Q: A tyrosine on one of the target's helices sits in the middle of this site, with loops from both chains of an antibody Fv around it. The target is a DNA invertase Pin-like site-specific DNA recombinase from Breznakia.

The target sequence is: MTKIKFIAVYTHEGNGTNHLTDHEDCYAFLGAYELKYGTKNYAEKDIESEEKPQLLDLQYDMRDGLVSLVVVSELSRLATTKTELKNYLNIFKENNIGLVSLKEKIEIDFEDSIKQ

The starting Fv is: VH: QVQLQQPGAEVVKPGASVRLSCKASGYTFTSYYMNWVKQRPGQGLEWIGNINPENGETNHNEKFKSKATLTADTSSSTAYMQLSSLTSDDSAVYYCARQDQKYGAFDYWGQGTTLTVSS VL: DVQMTQSPASLSVSVGETVTITCRASENILGFLAWYQQKQGKSPQLLVYAVSKLEAGVPSRFSGSGSGTQYSLKINSLQSEDFGSYYCQHVLNIPFTFGSGTKLEIK

This is the structural model for those sequences.
Amino acid sequence: MTKIKFIAVYTHEGNGTNHLTDHEDCYAFLGAYELKYGTKNYAEKDIESEEKPQLLDLQYDMRDGLVSLVVVSELSRLATTKTELKNYLNIFKENNIGLVSLKEKIEIDFEDSIKQ
Amino acid sequence: QVQLQQPGAEVVKPGASVRLSCKASGYTFTSYYMNWVKQRPGQGLEWIGNINPENGETNHNEKFKSKATLTADTSSSTAYMQLSSLTSDDSAVYYCARQDQKYGAFDYWGQGTTLTVSS
Amino acid sequence: DVQMTQSPASLSVSVGETVTITCRASENILGFLAWYQQKQGKSPQLLVYAVSKLEAGVPSRFSGSGSGTQYSLKINSLQSEDFGSYYCQHVLNIPFTFGSGTKLEIK
């Protein structure tokens, strides 16, 4: 059974005063893909907290088969250590999820993942 | 309304096999992994393994791979665990538990079957 | 395999006190963590899932927190019905191992 999937945009929006750059950059990258495939924005509001509740919700949505692609402004939004990055890459592989990271210019399985 | 029904007790002799049952009701049986958990008297919880009732696929804690065989009968909404070559170390309470699809937590548990392996 | 180290193993406290139980994973489990309560002679019951989400019917005096390898369950203003054993469990990958448990006893 194939679930209808969406593109996940994960952003660090700050505590209300500097929250626009990630969102604007990620959605500018997506352009028309936003409307064609649907998106869900996971916006962290308290970016100084070590508890990333939006990232946690994203992780569970990825394992639930709801996510086709993850878009972030930069890799450090997802992972600050090599071990964390390895764990996320495994989740992406196990669930056939693409990754776009704008700063590093990374596009892994971008168009293939969203056409499913 | 979700219920997992297990027999309360089983007494068996060393060297025998036993098949423990877990009858599910109140939800779509084939949509959720069923897990089995061991608890020796006064001890903690050990994950034994699980089964996907839709296709029969199983996963085991390596410690229990040769000890436990997991099956499911979709027509009766019943999961089974067969324990082989029983020893006194197998005396424990055995729980079945449903695994939530999204969060993976064990959201509903049976009341447990107390297995006594006694000569 | 991910090992779950839980502390304390037991704790003797009075009604009204605040209790914190901790759980450490041998690897980053990315918040794939649940907590269970087991009262004497009963089966375990899901208490907290996804680190901090309370199962339906769980009182708000329970709270979960943590990330990475370090997680905590906090019980504010302990009630008499809270005595029993508590277990953490990771649900990142198989085997889905449990912590060794914390027995919460009345003082």

How do the two meet?

A: All structures and changes in binding described here come from computation, not measurement. Numbering runs sequentially along each chain and follows no antibody scheme.

That tyrosine is target Y60. Heavy-chain K102 and Y103 and light-chain F32 and A50 pack against it, and the backbone of light-chain G31 hydrogen-bonds to it. Further out, the light chain reaches target L56, D57, Q59 and R63 on the same helix, N87, Y88 and I91 on another, and E50 and E51 in a loop.

Q: Round 1 is heavy-chain Y103→L. What happens?

A: Predicted binding is weaker than for the starting design. This CDR-H3 tyrosine lies against target Y60, and with leucine there is no reliable pose from which to read new contacts. Leucine is hydrophobic but has no flat ring, so the pairing of two aromatic side chains may be what counts.

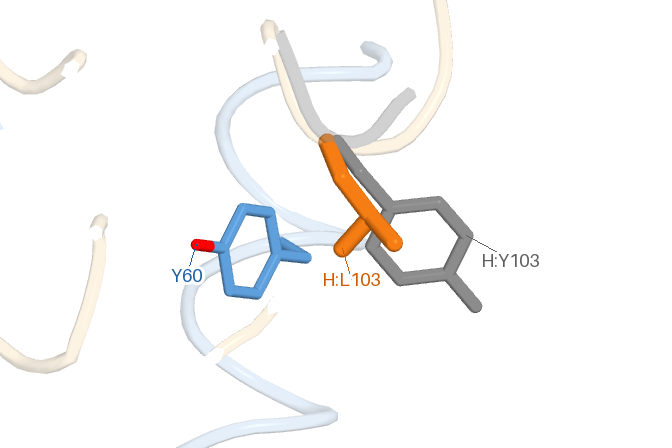
Heavy-chain Y103→L is overlaid on the earlier design's pose, with the old side chain in gray, the new one in orange and target Y60 in blue. Throughout, dashed lines are the polar contacts of just the one model drawn; the description keeps to bonds found in a majority of the models.

Q: What about light-chain F32→W in round 2?

A: It comes out far behind in the prediction. F32, in CDR-L1, nestles among target Q59, Y60, R63 and I91, bridging the two helices. The tryptophan variant cannot be placed with confidence, perhaps because its double ring is too large for that space.

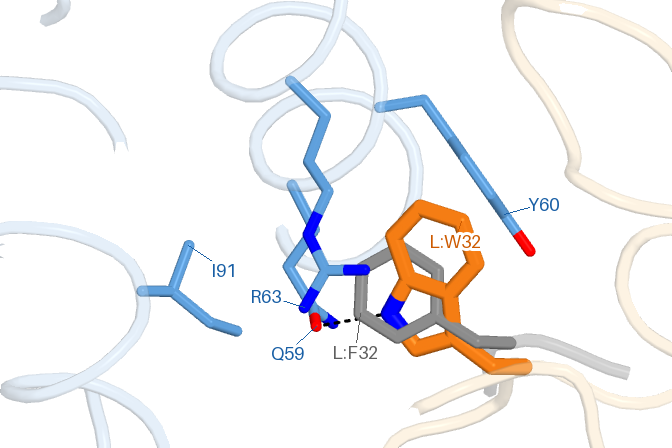
Light-chain F32→W is shown with target Q59, Y60, R63 and I91.

Q: Round 3 moves next door, to light-chain G31→M. How does it fare?

A: The modelled interface deteriorates sharply. Glycine brings the CDR-L1 backbone close enough to hydrogen-bond to target Y60, whereas methionine leaves the binding pose uncertain. A long side chain probably either crowds the target or disfavors a backbone shape that glycine adopts easily.

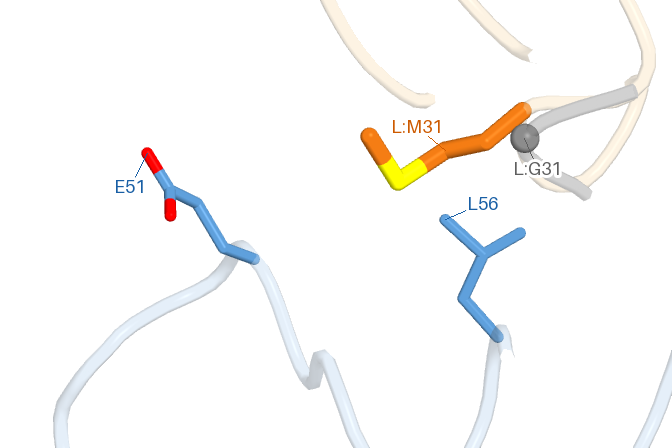
Light-chain G31→M is shown with target E51 and L56.

Q: And round 4, light-chain L30→Q?

A: Predicted affinity is essentially unchanged. The CDR-L1 leucine rests on target N87 and Y88, with a backbone hydrogen bond to target Q59. Glutamine keeps that bond and the N87 packing, adds hydrogen bonds to Q59 and N87, and loses Y88. The polar gains seem only to offset the lost packing, and the starting Fv remains the best design so far.

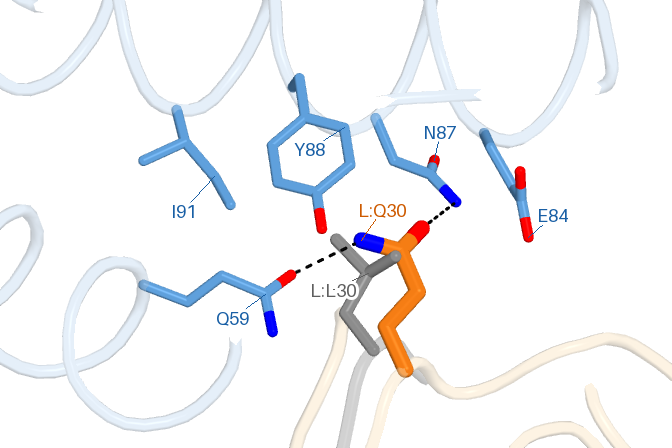
Light-chain L30→Q appears beside target Q59, E84, N87, Y88 and I91.

Q: What does light-chain A50→S do in round 5?

A: It underperforms badly in silico. The alanine, in CDR-L2, touches target Y60, and no trustworthy pose emerges with serine. Since the two are similar in size, a plausible cause is the cost of burying a hydroxyl without a good hydrogen-bond partner.

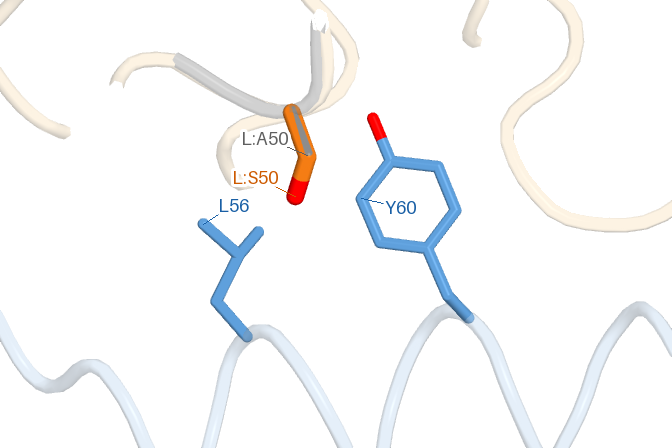
Light-chain A50→S is laid onto the earlier design's pose, with target L56 and Y60.

Q: Round 6 is light-chain V51→G. What is the result?

A: Predicted binding is much weaker. This CDR-L2 valine makes a hydrophobic contact with target L56, and the glycine variant has no dependable placement. Removing the side chain presumably gives up that contact and may also loosen the loop.

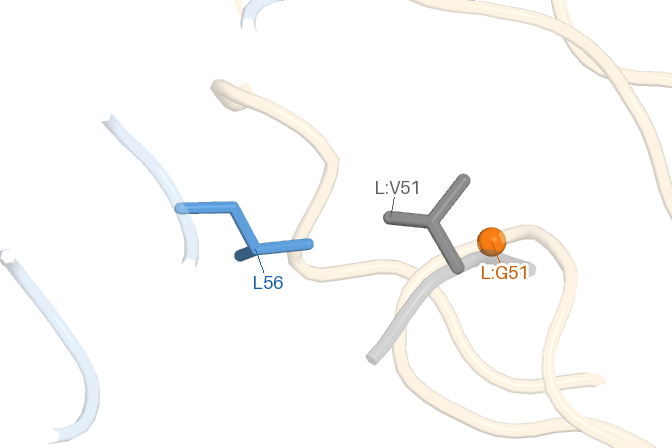
Light-chain V51→G is shown next to target L56.

Q: How does light-chain A50→Y compare in round 7?

A: Predicted affinity decreases steeply. Where alanine fits against target Y60, tyrosine yields no convincing complex, most likely for lack of room. Taken with the serine result, this suggests that the position needs something both small and nonpolar.

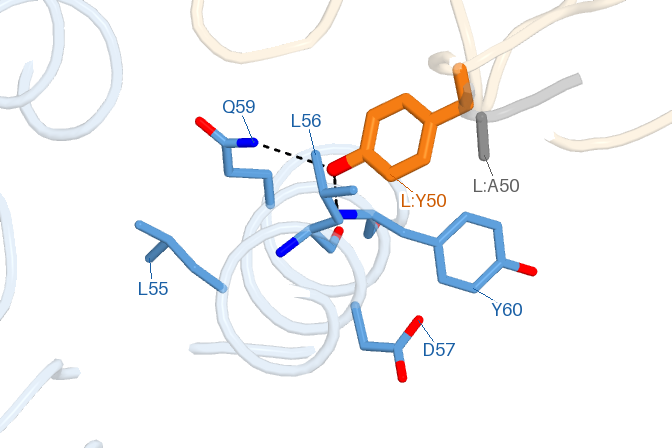
Light-chain A50→Y is drawn with target L55, L56, D57, Q59 and Y60.

Q: What comes of light-chain F32→S in round 8?

A: The modelled interface deteriorates severely. Serine can hardly fill the space that the ring occupies among target Q59, Y60, R63 and I91, and the variant's contacts are unresolved. With both a larger aromatic and a small polar residue far behind, phenylalanine looks closely matched to this spot.

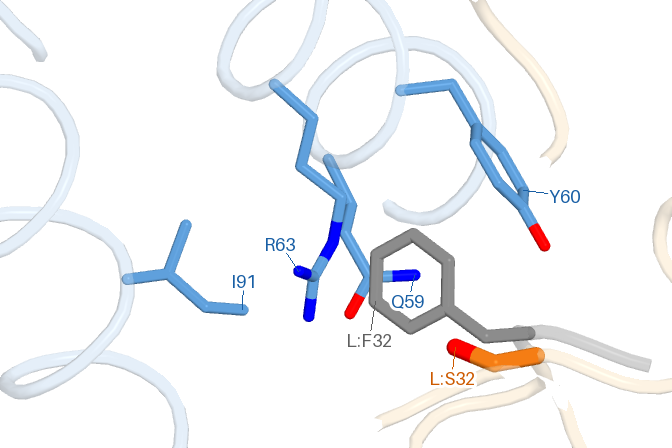
Light-chain F32→S is shown among target Q59, Y60, R63 and I91.

Q: Round 9 is heavy-chain Y103→M. Where does it land?

A: Far behind the starting design in the prediction. The tyrosine's contact with target Y60 gives way to an uncertain pose. Methionine is flexible and often packs well against rings, but that apparently does not replace an aromatic side chain here.

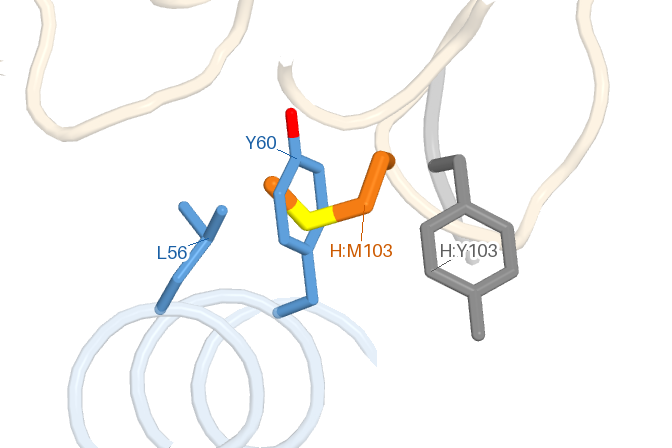
Heavy-chain Y103→M is superimposed on the earlier design's pose, with target L56 and Y60.

Q: And heavy-chain Y103→V in round 10?

A: This variant underperforms in silico by a wide margin. It has no reliable pose, and short, branched valine may not reach target Y60 as tyrosine does. Leucine, methionine and valine all trail tyrosine, which points to its ring, its hydroxyl or both.

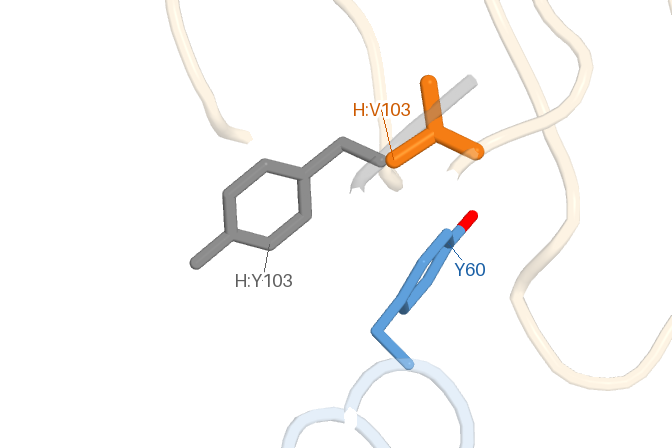
Heavy-chain Y103→V is shown beside target Y60.

Q: Round 11 brings light-chain L30→G. What follows?

A: Predicted affinity decreases. Glycine has no side chain to lay against target N87 and Y88, and the pose is too doubtful to tell whether the backbone bond to target Q59 survives. Because glutamine holds level and glycine does not, side-chain contact seems to matter here. The starting Fv is still the best design so far.

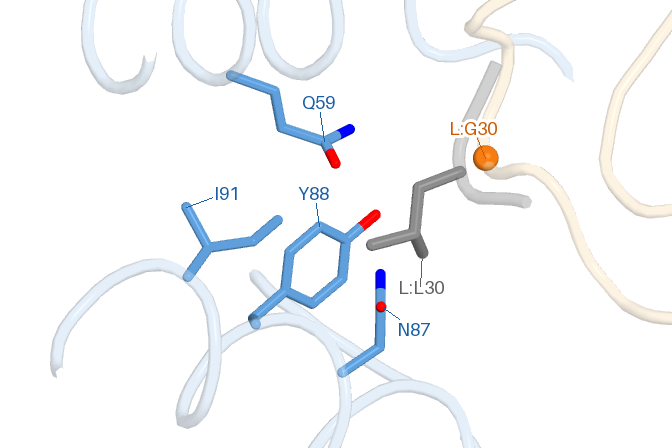
Light-chain L30→G is drawn with target Q59, N87, Y88 and I91.

Q: What about light-chain L30→M in round 12?

A: Predicted binding is stronger, and this becomes the best design so far. Methionine keeps the backbone bond to target Q59 and the packing against N87 and Y88, and now also lies against Q59 and I91. Its long, unbranched, nonpolar side chain probably settles between the helices better than leucine or glutamine can. Elsewhere, heavy-chain K102 gains packing with target D61, while light-chain S67 loses its hydrogen bond to the backbone of target E50.

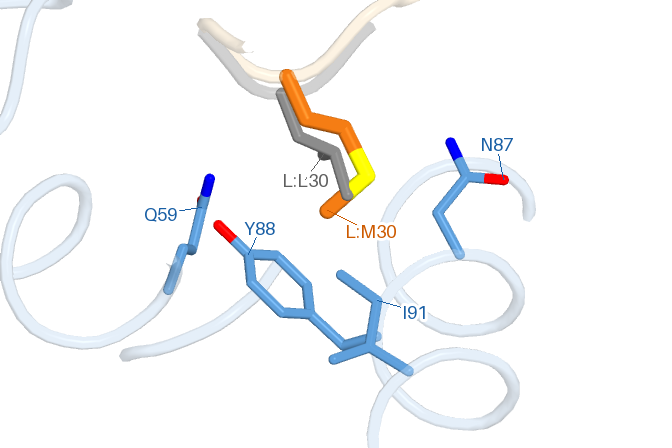
Light-chain L30→M is shown with target Q59, N87, Y88 and I91.

Q: Round 13 adds light-chain N28→G to that design. How does it do?

A: It comes out ahead in the prediction and is carried forward. The asparagine only grazes target E84 and N87, and glycine just brushes N87, so direct contacts explain little. Light-chain L92 does gain packing against target N87, which may mean that glycine lets the neighboring loops settle differently.

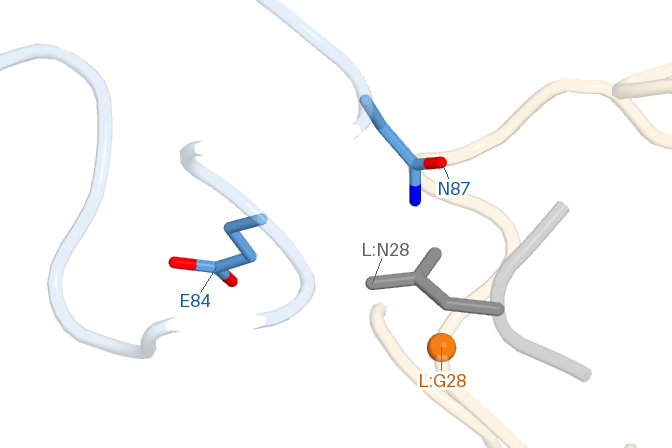
Light-chain N28→G appears with target E84 and N87.

Q: With light-chain L30→M + N28→G in place, what does light-chain V91→F do in round 14?

A: It outperforms the best design so far in silico, and the edit is kept. Valine and phenylalanine at this CDR-L3 position both hydrogen-bond to target R63 through the backbone, and the ring adds no target contact of its own. Packing between light-chain M30 and target I91, first seen in round 12, registers again as a gain. The ring might brace nearby loops, but the contacts do not establish a cause.

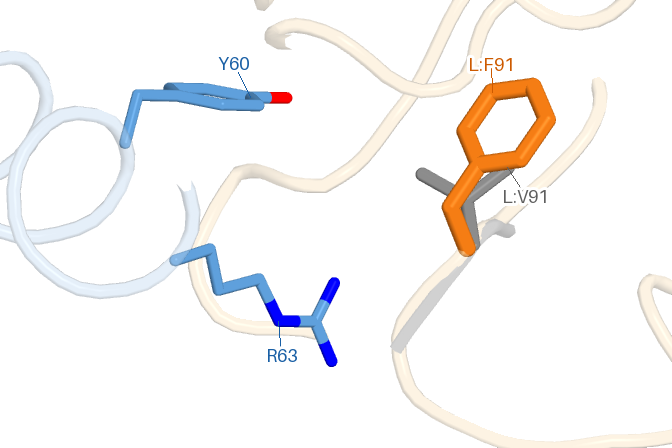
Light-chain V91→F is shown with target Y60 and R63.

Q: Which design is best overall?

A: The one with light-chain N28→G + L30→M + V91→F. Its predicted binding is far stronger than that of the starting Fv, and its interface is modelled with confidence, including the hydrogen bond from light-chain S67 to target E50, which is present again.

Its sequence is: VH: QVQLQQPGAEVVKPGASVRLSCKASGYTFTSYYMNWVKQRPGQGLEWIGNINPENGETNHNEKFKSKATLTADTSSSTAYMQLSSLTSDDSAVYYCARQDQKYGAFDYWGQGTTLTVSS VL: DVQMTQSPASLSVSVGETVTITCRASEGIMGFLAWYQQKQGKSPQLLVYAVSKLEAGVPSRFSGSGSGTQYSLKINSLQSEDFGSYYCQHFLNIPFTFGSGTKLEIK

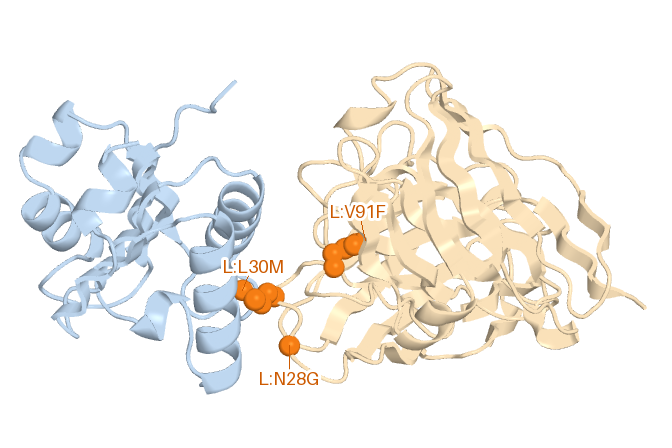
The whole final complex is shown with the target in pale blue, the binder in pale orange and the side chains that differ from the start as orange spheres.

Q: So what does this target want from a binder?

A: The predictions favor a snug enclosure of target Y60: tyrosine at heavy-chain 103, phenylalanine at light-chain 32, a small nonpolar alanine at light-chain 50 and glycine at light-chain 31. Beside that core, they favor valine at light-chain 51 against target L56, and a long, flexible hydrophobic side chain at light-chain 30 that spans target Q59, N87, Y88 and I91. Glycine at light-chain 28 and phenylalanine at light-chain 91 also help, possibly indirectly.

Polar contacts surround this packing. Heavy-chain K102 and light-chain K53 form salt bridges with target D61 and D57 respectively, the CDR-L3 backbone holds target R63, and light-chain framework residues G66 and S67 meet the target loop at E51 and E50. No round isolates what these bonds contribute.

The predictions argue against aliphatic replacements for heavy-chain Y103, extra bulk at light-chain 31, 32 or 50, serine at light-chain 32 or 50, and stripping the side chain from light-chain 30 or 51.